Mutating a nanobody against the RelE toxin

The target was the addiction module toxin RelE from Mycobacteriaceae.

Target sequence: MADRDAQPWRIELSKEVDQWLDTLPLKAKAQAVRALDLLSERGTELGMPHSRKLADRLWELRFRCERVNQRITSTVEPKRRIITLTTFGKQRNNKRKEVQRARNVLRRHRGDSR

Starting nanobody, numbered sequentially like the target: EVQLVESGGGLVQPGGSLRLSCAASGRTFSSYNMAWFRQAPGQEREFVAGIWRNGDSTLYADSVRGRFTNSRDNSKNTLYLQMNSLRAEDTAVYYCAASPLIVKTGRGWRVFLDYWGQGTLVTVSS

Predicted complex (target, then binder):
């Protein structure tokens, strides 16, 4: 049950995720928006099957986007902010590569924040 | 499936106040995050204020913070924008929008699944 008194989590889209959303037809975009809305309401309280920790400071939001099992990776920042990083469709052999890519993007994000 | 109608715009002197209303039709008002945007002539539509469906006013553009107050009354299906200390730069057509999601991007605040009103004109002039 969502906390009625808590401010929602503020979602910040990376350029990759923002541009990816623009590529989606209406129905797929609605599915992605619903998943992000759930993340905004629940934040760090969102768990499986919708969210999973991948590595230190790295999380994935999990949802169906038409025929694709989609992922959006993110990190948590102070003041109830969630910063998205990458997005990818889950395939049989792409998880390790995509997790490493997300870690590289996270490193760049943290370096730019210095 | 939601219809939005803004009202309350008009001519006001700098330093003055105005209260905008956005009336929504249907049961869907309580289901939506709501936002105000504005568009001055020759400029792109810009975010002004937002409020999530399960909270009070929580977001303002930097240019209006401290001067504008966004609020909602779910029993009347109405969104309000109280605008105080108005400046010439606030002159614009003001739009309300209903959206399941409000996010921050490199391009500013973004609203998805957009139901928009037709707008109400605010003119701040000496």
């Amino acid at each position: 049950m969502a906390d009625r008194d808590a401010q929602p989590w503020r979602i910040e889209l990376s350029k990759e995720v923002d541009q990816w959303l623009d590529t989606l037809p209406l129905k797929a975009k609605a599915q992605a928006v619903r998943a992000l809305d759930l993340l905004s309401e629940r934040g760090t309280e969102l768990g499986m099957p919708h969210s999973r920790k991948l590595a230190d400071r790295l999380w994935e939001l999990r949802f169906r986007c038409e025929r694709v099992n989609q992922r959006i990776t993110s990190t948590v920042e102070p003041k109830r902010r969630i910063i998205t990083l990458t997005t990818f469709g889950k395939q049989r052999n792409n998880k390790r590569k995509e997790v490493q890519r997300a870690r590289n993007v996270l490193r760049r994000h943290r370096g730019d924040s210095r | 499936e939601v219809q939005l109608v803004e009202s309350g715009g008009g001519l006001v002197q700098p330093g003055g106040s105005l209260r905008l209303s956005c009336a929504a039709s249907g049961r869907t008002f309580s289901s939506y995050n709501m936002a105000w945007f504005r568009q001055a002539p020759g400029q792109e539509r810009e975010f002004v204020a937002g409020i999530w469906r399960n909270g009070d006013s929580t977001l303002y553009a930097d240019s209006v913070r401290g001067r504008f107050t966004n609020s909602r009354d779910n029993s009347k299906n109405t969104l309000y924008l109280q605008m105080n200390s108005l400046r010439a730069e606030d002159t614009a057509v003001y739009y309300c929008a209903a959206s399941p999601l409000i996010v921050k991007t490199g391009r500013g605040w973004r609203v998805f699944l957009d139901y928009w009103g037709q707008g109400t004109l605010v003119t701040v002039s000496s």

All structures and outcomes described here come from computation, and no affinity was measured.

The first mutant combined Trp52Met in the nanobody's CDR2 with Lys104Val and Arg110Ala in CDR3. Trp52 had rested on target Pro8, Lys104 had made backbone hydrogen bonds with target Ile11 and Leu13 while lying against Glu12, and Arg110 had formed salt bridges with target Asp18 and Asp22. Predicted affinity decreased sharply. The nanobody could no longer be placed reliably, and the responsible mutation could not be identified.

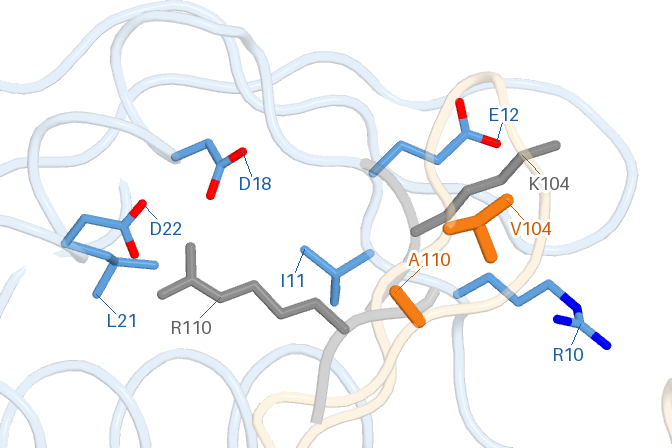
Lys104Val and Arg110Ala near target Ile11, Glu12, Asp18 and Asp22, with old side chains gray, new ones orange and target residues blue. In every panel, a dashed line is a polar contact in that particular model; the description keeps to bonds found in a majority of the models.

Lys104Val was then made alone, at the point where CDR3 paired with the target's strand. Predicted binding was again greatly reduced, with no dependable pose, so this mutation sufficed to disrupt the model. Valine can make the same backbone bonds, which suggests that lysine's long, positive side chain mattered beside the target's acidic Glu12.

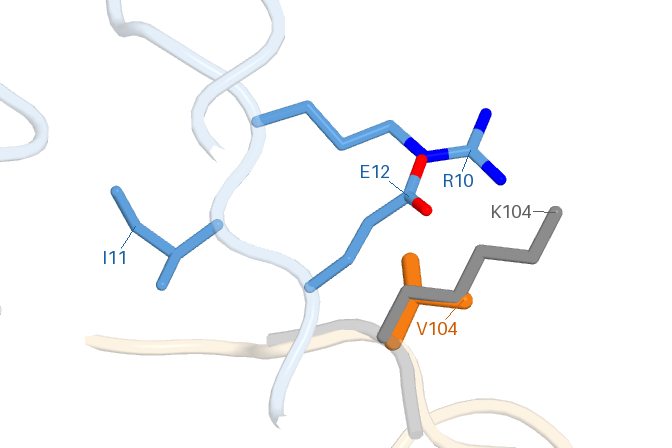
Lys104Val beside target Arg10, Ile11 and Glu12.

Arg53Ser replaced the CDR2 arginine that formed salt bridges with Asp37 and Glu41 on a target helix. This was predicted to impair binding. Serine made no lasting contact, presumably being too short and lacking the charge to engage those carboxylates. Nanobody Arg110 also lost a hydrogen bond to the backbone of target Asp18.

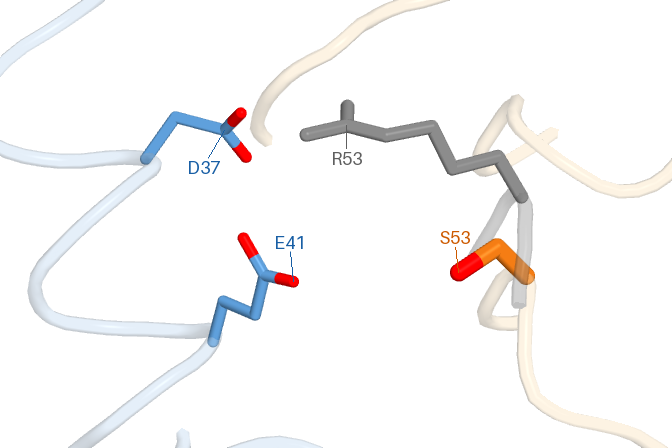
Arg53Ser with target Asp37 and Glu41.

Leu101His altered a CDR3 leucine that sat against Val33, Leu36 and Asp37 on the same target helix. The modelled interface deteriorated severely, leaving the pose uncertain. A flat, polar imidazole was probably a poor substitute for leucine on this largely aliphatic patch.

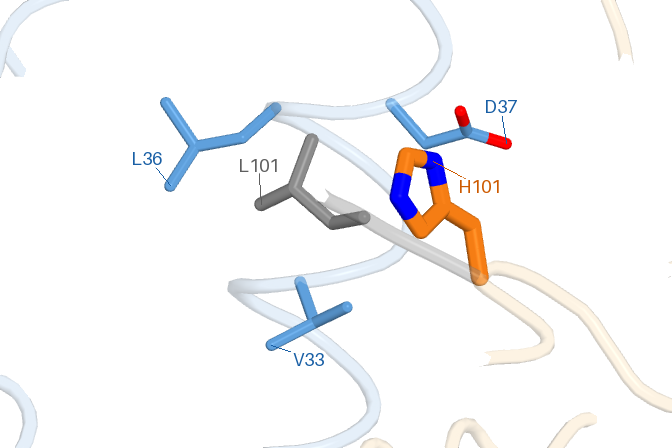
Leu101His, laid onto the parent's pose, with target Val33, Leu36 and Asp37.

Val103Leu lengthened a CDR3 side chain that touched target Ile11 and Leu13. Predicted affinity decreased. Leucine kept the same partners, so the contacts offer no explanation, although the smaller, beta-branched valine may better suit a segment running along a strand.

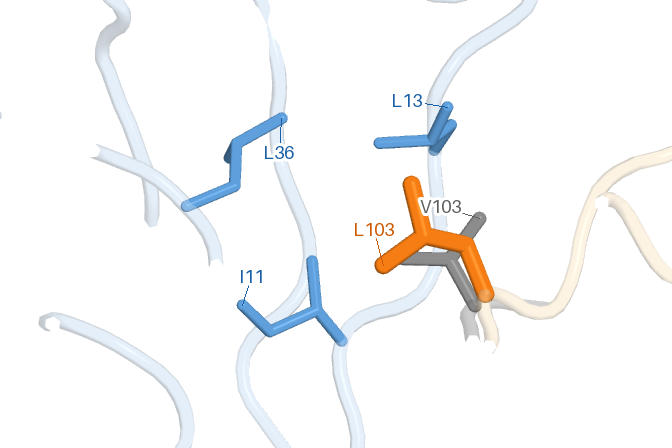
Val103Leu among target Ile11, Leu13 and Leu36.

Trp52Tyr changed the aromatic ring lying on target Pro8. It was predicted to improve binding substantially, and this mutant became the parent sequence. Tyrosine kept Pro8 and also reached target Arg10. In CDR3, Leu113 settled onto target Ala30 and Val33, while Arg110 moved away from the like-charged target Lys29 and lost its bond to the Asp18 backbone. The smaller ring may have let the whole nanobody seat better.

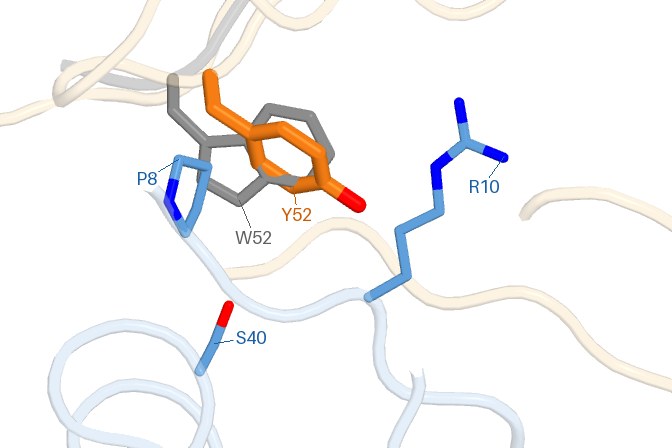
Trp52Tyr with target Pro8, Arg10 and Ser40.

Pro100Gln replaced a CDR3 proline that leaned on target Val33. The modelled interface improved, and the mutation was carried forward. Glutamine retained Val33 and extended to target Asp37, packing against it and hydrogen bonding to it. That polar contact, which proline cannot supply, apparently outweighed the loss of the salt bridge between nanobody Arg53 and target Glu41.

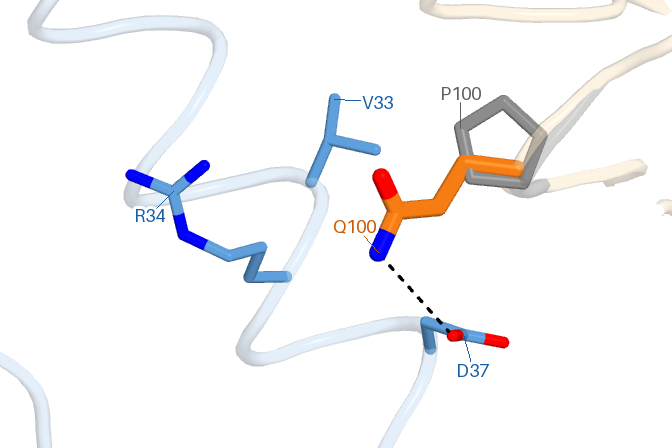
Pro100Gln beside target Val33, Arg34 and Asp37.

Gln100Phe put an aromatic ring in place of the amide that had just engaged target Val33 and Asp37. Predicted binding was much reduced. Phenylalanine only grazed target Arg34 and Asp37, probably because a bulky ring with no hydrogen bond donor fitted poorly between these charged residues.

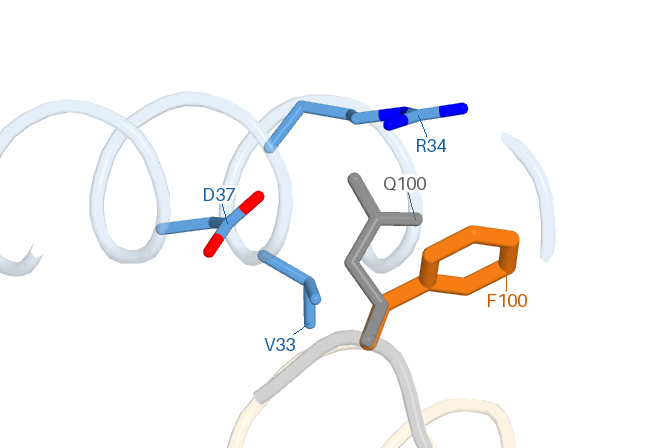
Gln100Phe with target Val33, Arg34 and Asp37.

Arg53Lys, Gly106Ala and Arg110Asn came together. In the parent sequence, Arg53 paired with target Asp37, Gly106 brushed target Leu13, and Arg110 paired with target Asp18 and Asp22. The combination was expected to reduce affinity. Lysine preserved its salt bridge, but neither Ala106 nor Asn110 held a contact, and nanobody Gln100 stopped packing on Asp37. The missing charge at 110 was a plausible cause, though this mutant could not establish it.

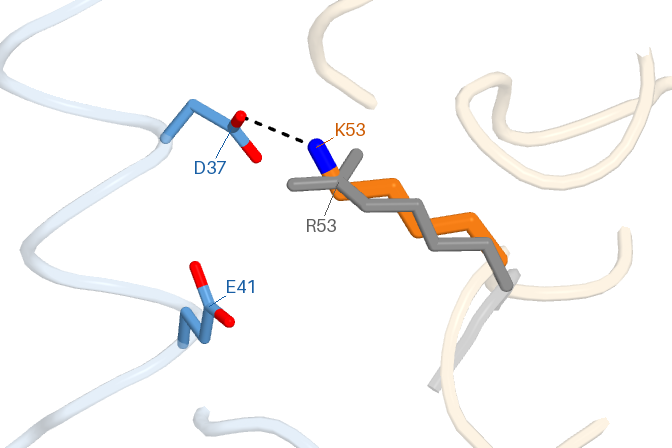
Arg53Lys with target Asp37 and Glu41.

Another mutant carried Tyr52Val, Leu101Ile and Leu113His. Tyr52 had covered target Pro8, Leu101 had met target Val33, Leu36 and Asp37, and Leu113 had met target Ala30 and Val33. Predicted affinity decreased steeply. Val52 lost touch with the target, and Ile101 gave up Val33. His113 hydrogen bonded to the Ala30 backbone and lay against Val33 and target Arg34, but this seemingly could not offset the hydrophobic packing lost elsewhere.

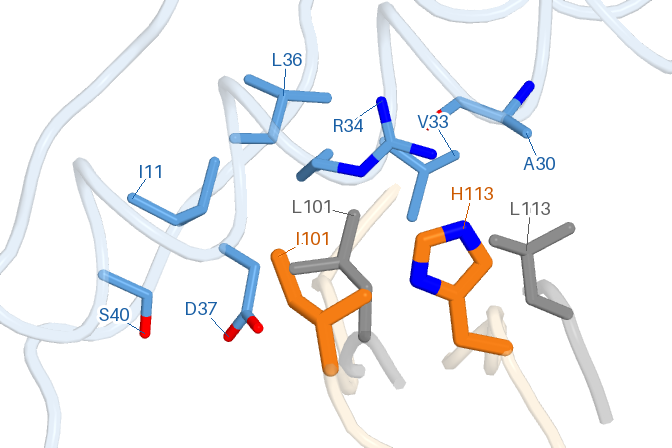
Leu101Ile and Leu113His near target Ala30, Val33, Arg34, Leu36 and Asp37.

Arg110Asn was next made by itself, replacing the CDR3 partner of target Asp18 and Asp22. It was predicted to impair binding, even though nanobody Arg53 regained target Glu41. The short, neutral asparagine held no contact, suggesting that this acidic patch favors a long, positive side chain. This mutation could also have accounted for the earlier decline with Arg53Lys and Gly106Ala.

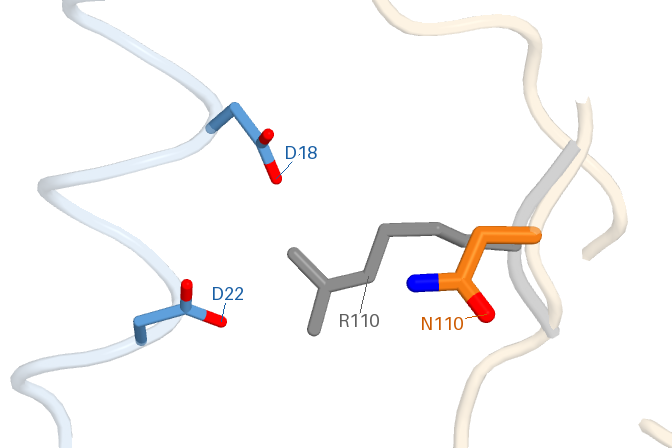
Arg110Asn with target Asp18 and Asp22.

Asp56Gly removed a CDR2 side chain that only skimmed target Gln7. Predicted binding was essentially unchanged, and the parent sequence was kept. Glycine made the same marginal contact, so the aspartate probably contributed little at this edge.

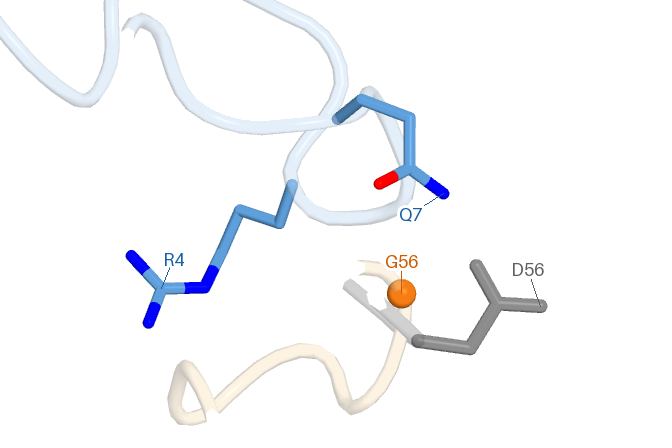
Asp56Gly near target Arg4 and Gln7.

Tyr52Asn exchanged the CDR2 ring on target Pro8 for a small amide. The modelled interface deteriorated markedly. Asparagine still touched Pro8, and nanobody Arg53 recovered target Glu41, so the contacts alone do not explain the drop. Proline often stacks well on aromatic rings, and asparagine likely offered too little surface.

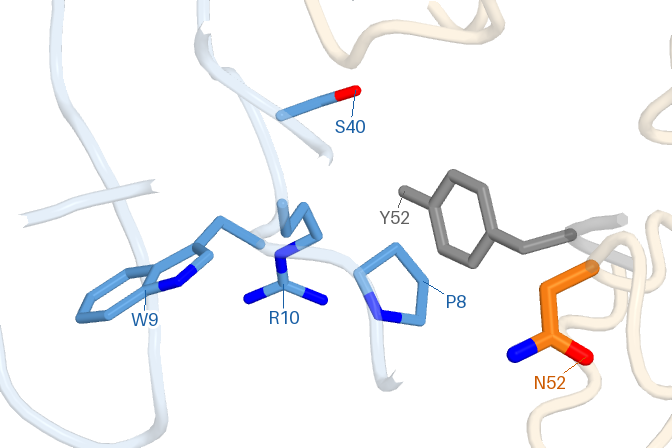
Tyr52Asn with target Pro8, Trp9, Arg10 and Ser40.

Ser31Asp in CDR1 was combined with Trp109Tyr and Phe112Leu in CDR3. Ser31 had no regular partner, Trp109 lay against target Arg10, and Phe112 against target Leu21 and Val33. Together they were expected to enhance affinity, and all three entered the parent sequence. Neither Asp31 nor Tyr109 held a contact, Leu112 kept only Val33, nanobody Leu101 lost Val33, and Arg110 again approached target Lys29. These changes do not account for the gain, and no single mutation can take the credit.

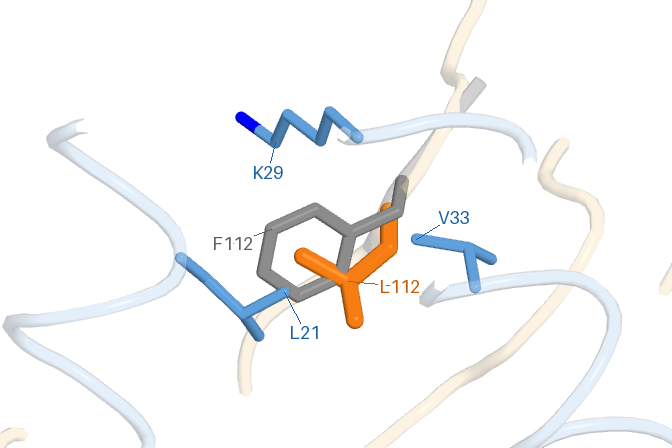
Phe112Leu with target Leu21, Lys29 and Val33.

Asn54Leu, Thr58Ala and Leu59His all fell in CDR2. Asn54 had lightly touched target Arg4, Ala6, Pro8 and Glu41, while Thr58 brushed target Arg10 and Leu59 rested against it. Predicted binding was strongly reduced. Leu54 only skimmed target Asp5 and Ala6, and both Ala58 and His59 lost Arg10. Uncovering that arginine may have been costly, as may putting leucine in mostly polar surroundings.

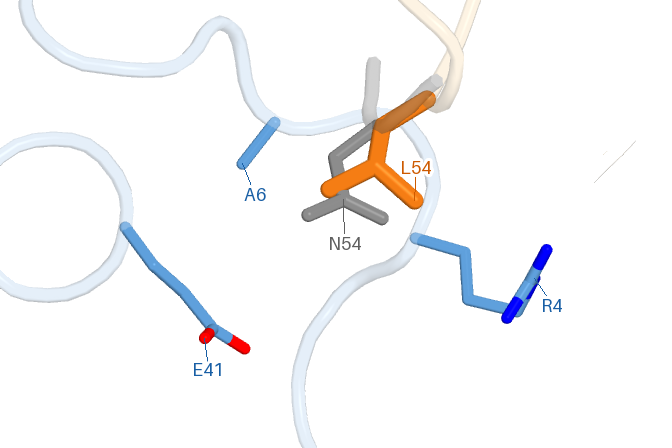
Asn54Leu near target Arg4, Ala6 and Glu41.

Asp56Glu and Thr58Ile were joined by Leu101Thr. Asp56 and Thr58 had made glancing contacts with target Gln7 and Arg10, respectively, whereas Leu101 sat on target Leu36 and Asp37. Predicted affinity decreased greatly. Glu56 still grazed Gln7, Ile58 lost Arg10, and Thr101 retained only Asp37. Losing the hydrophobic contact with Leu36 seemed the likeliest cause, consistent with the other mutants at 101, but it was not isolated.

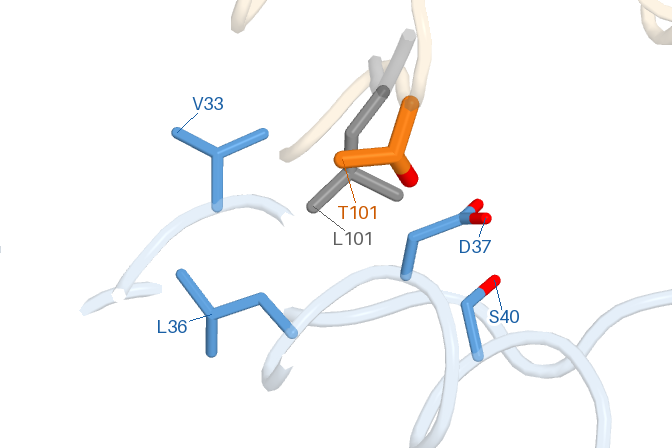
Leu101Thr with target Val33, Leu36, Asp37 and Ser40.

Asn33Leu changed a CDR1 residue that had no consistent contact with the target. It was predicted to impair binding severely. Leucine made no contact either, so the interface gives no direct explanation. Asn33 may have helped support the nanobody's binding loops.

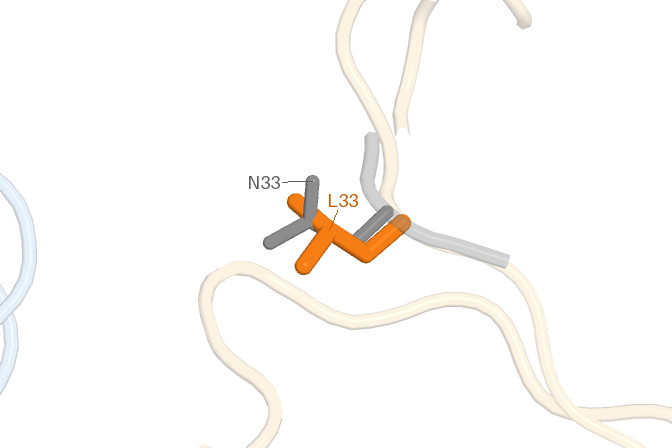
Asn33Leu, with no target residue close enough to be drawn.

The best design overall carried Ser31Asp, Trp52Tyr, Pro100Gln, Trp109Tyr and Phe112Leu. Its interface was modelled with confidence, and its predicted binding was greatly improved over the start.

Final nanobody sequence: EVQLVESGGGLVQPGGSLRLSCAASGRTFSDYNMAWFRQAPGQEREFVAGIYRNGDSTLYADSVRGRFTNSRDNSKNTLYLQMNSLRAEDTAVYYCAASQLIVKTGRGYRVLLDYWGQGTLVTVSS

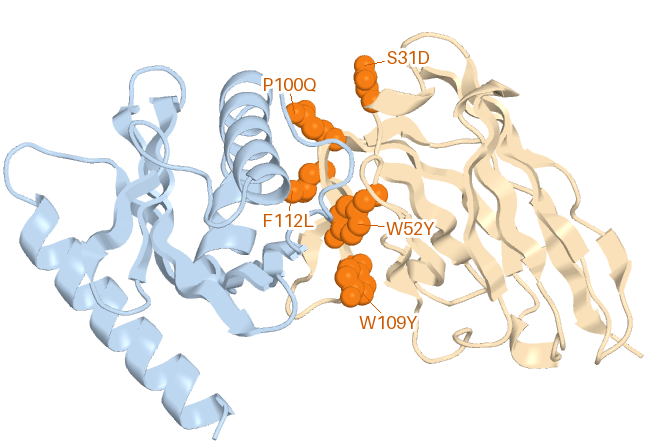
The final complex, with the target pale blue, the nanobody pale orange and side chains that differ from the start as orange spheres.

For this target, the predictions favor a CDR3 that pairs with the strand at Ile11 to Leu13, using a compact valine at nanobody position 103 and lysine at 104. On the target helix, they favor leucine at nanobody position 101 against Leu36 and a hydrogen-bonding glutamine at 100 against Asp37. Nanobody Leu112 and Leu113 covered target Val33 in the best model, although neither was tested alone.

The target's acidic residues appear to want long, positive partners: nanobody Arg53 for Asp37, and Arg110 for Asp18 and Asp22, which Arg107 also engaged in the final model. In CDR2, the predictions favor tyrosine at 52 over target Pro8 and, less certainly, Leu59 against target Arg10, while position 56 tolerated glycine.

They argue against a small polar residue at nanobody position 52, phenylalanine at 100, a polar residue at 101, leucine at 103, valine at 104, and removing the charge at 53 or 110. They also favor keeping nanobody Asn33, even though it made no steady contact with the target.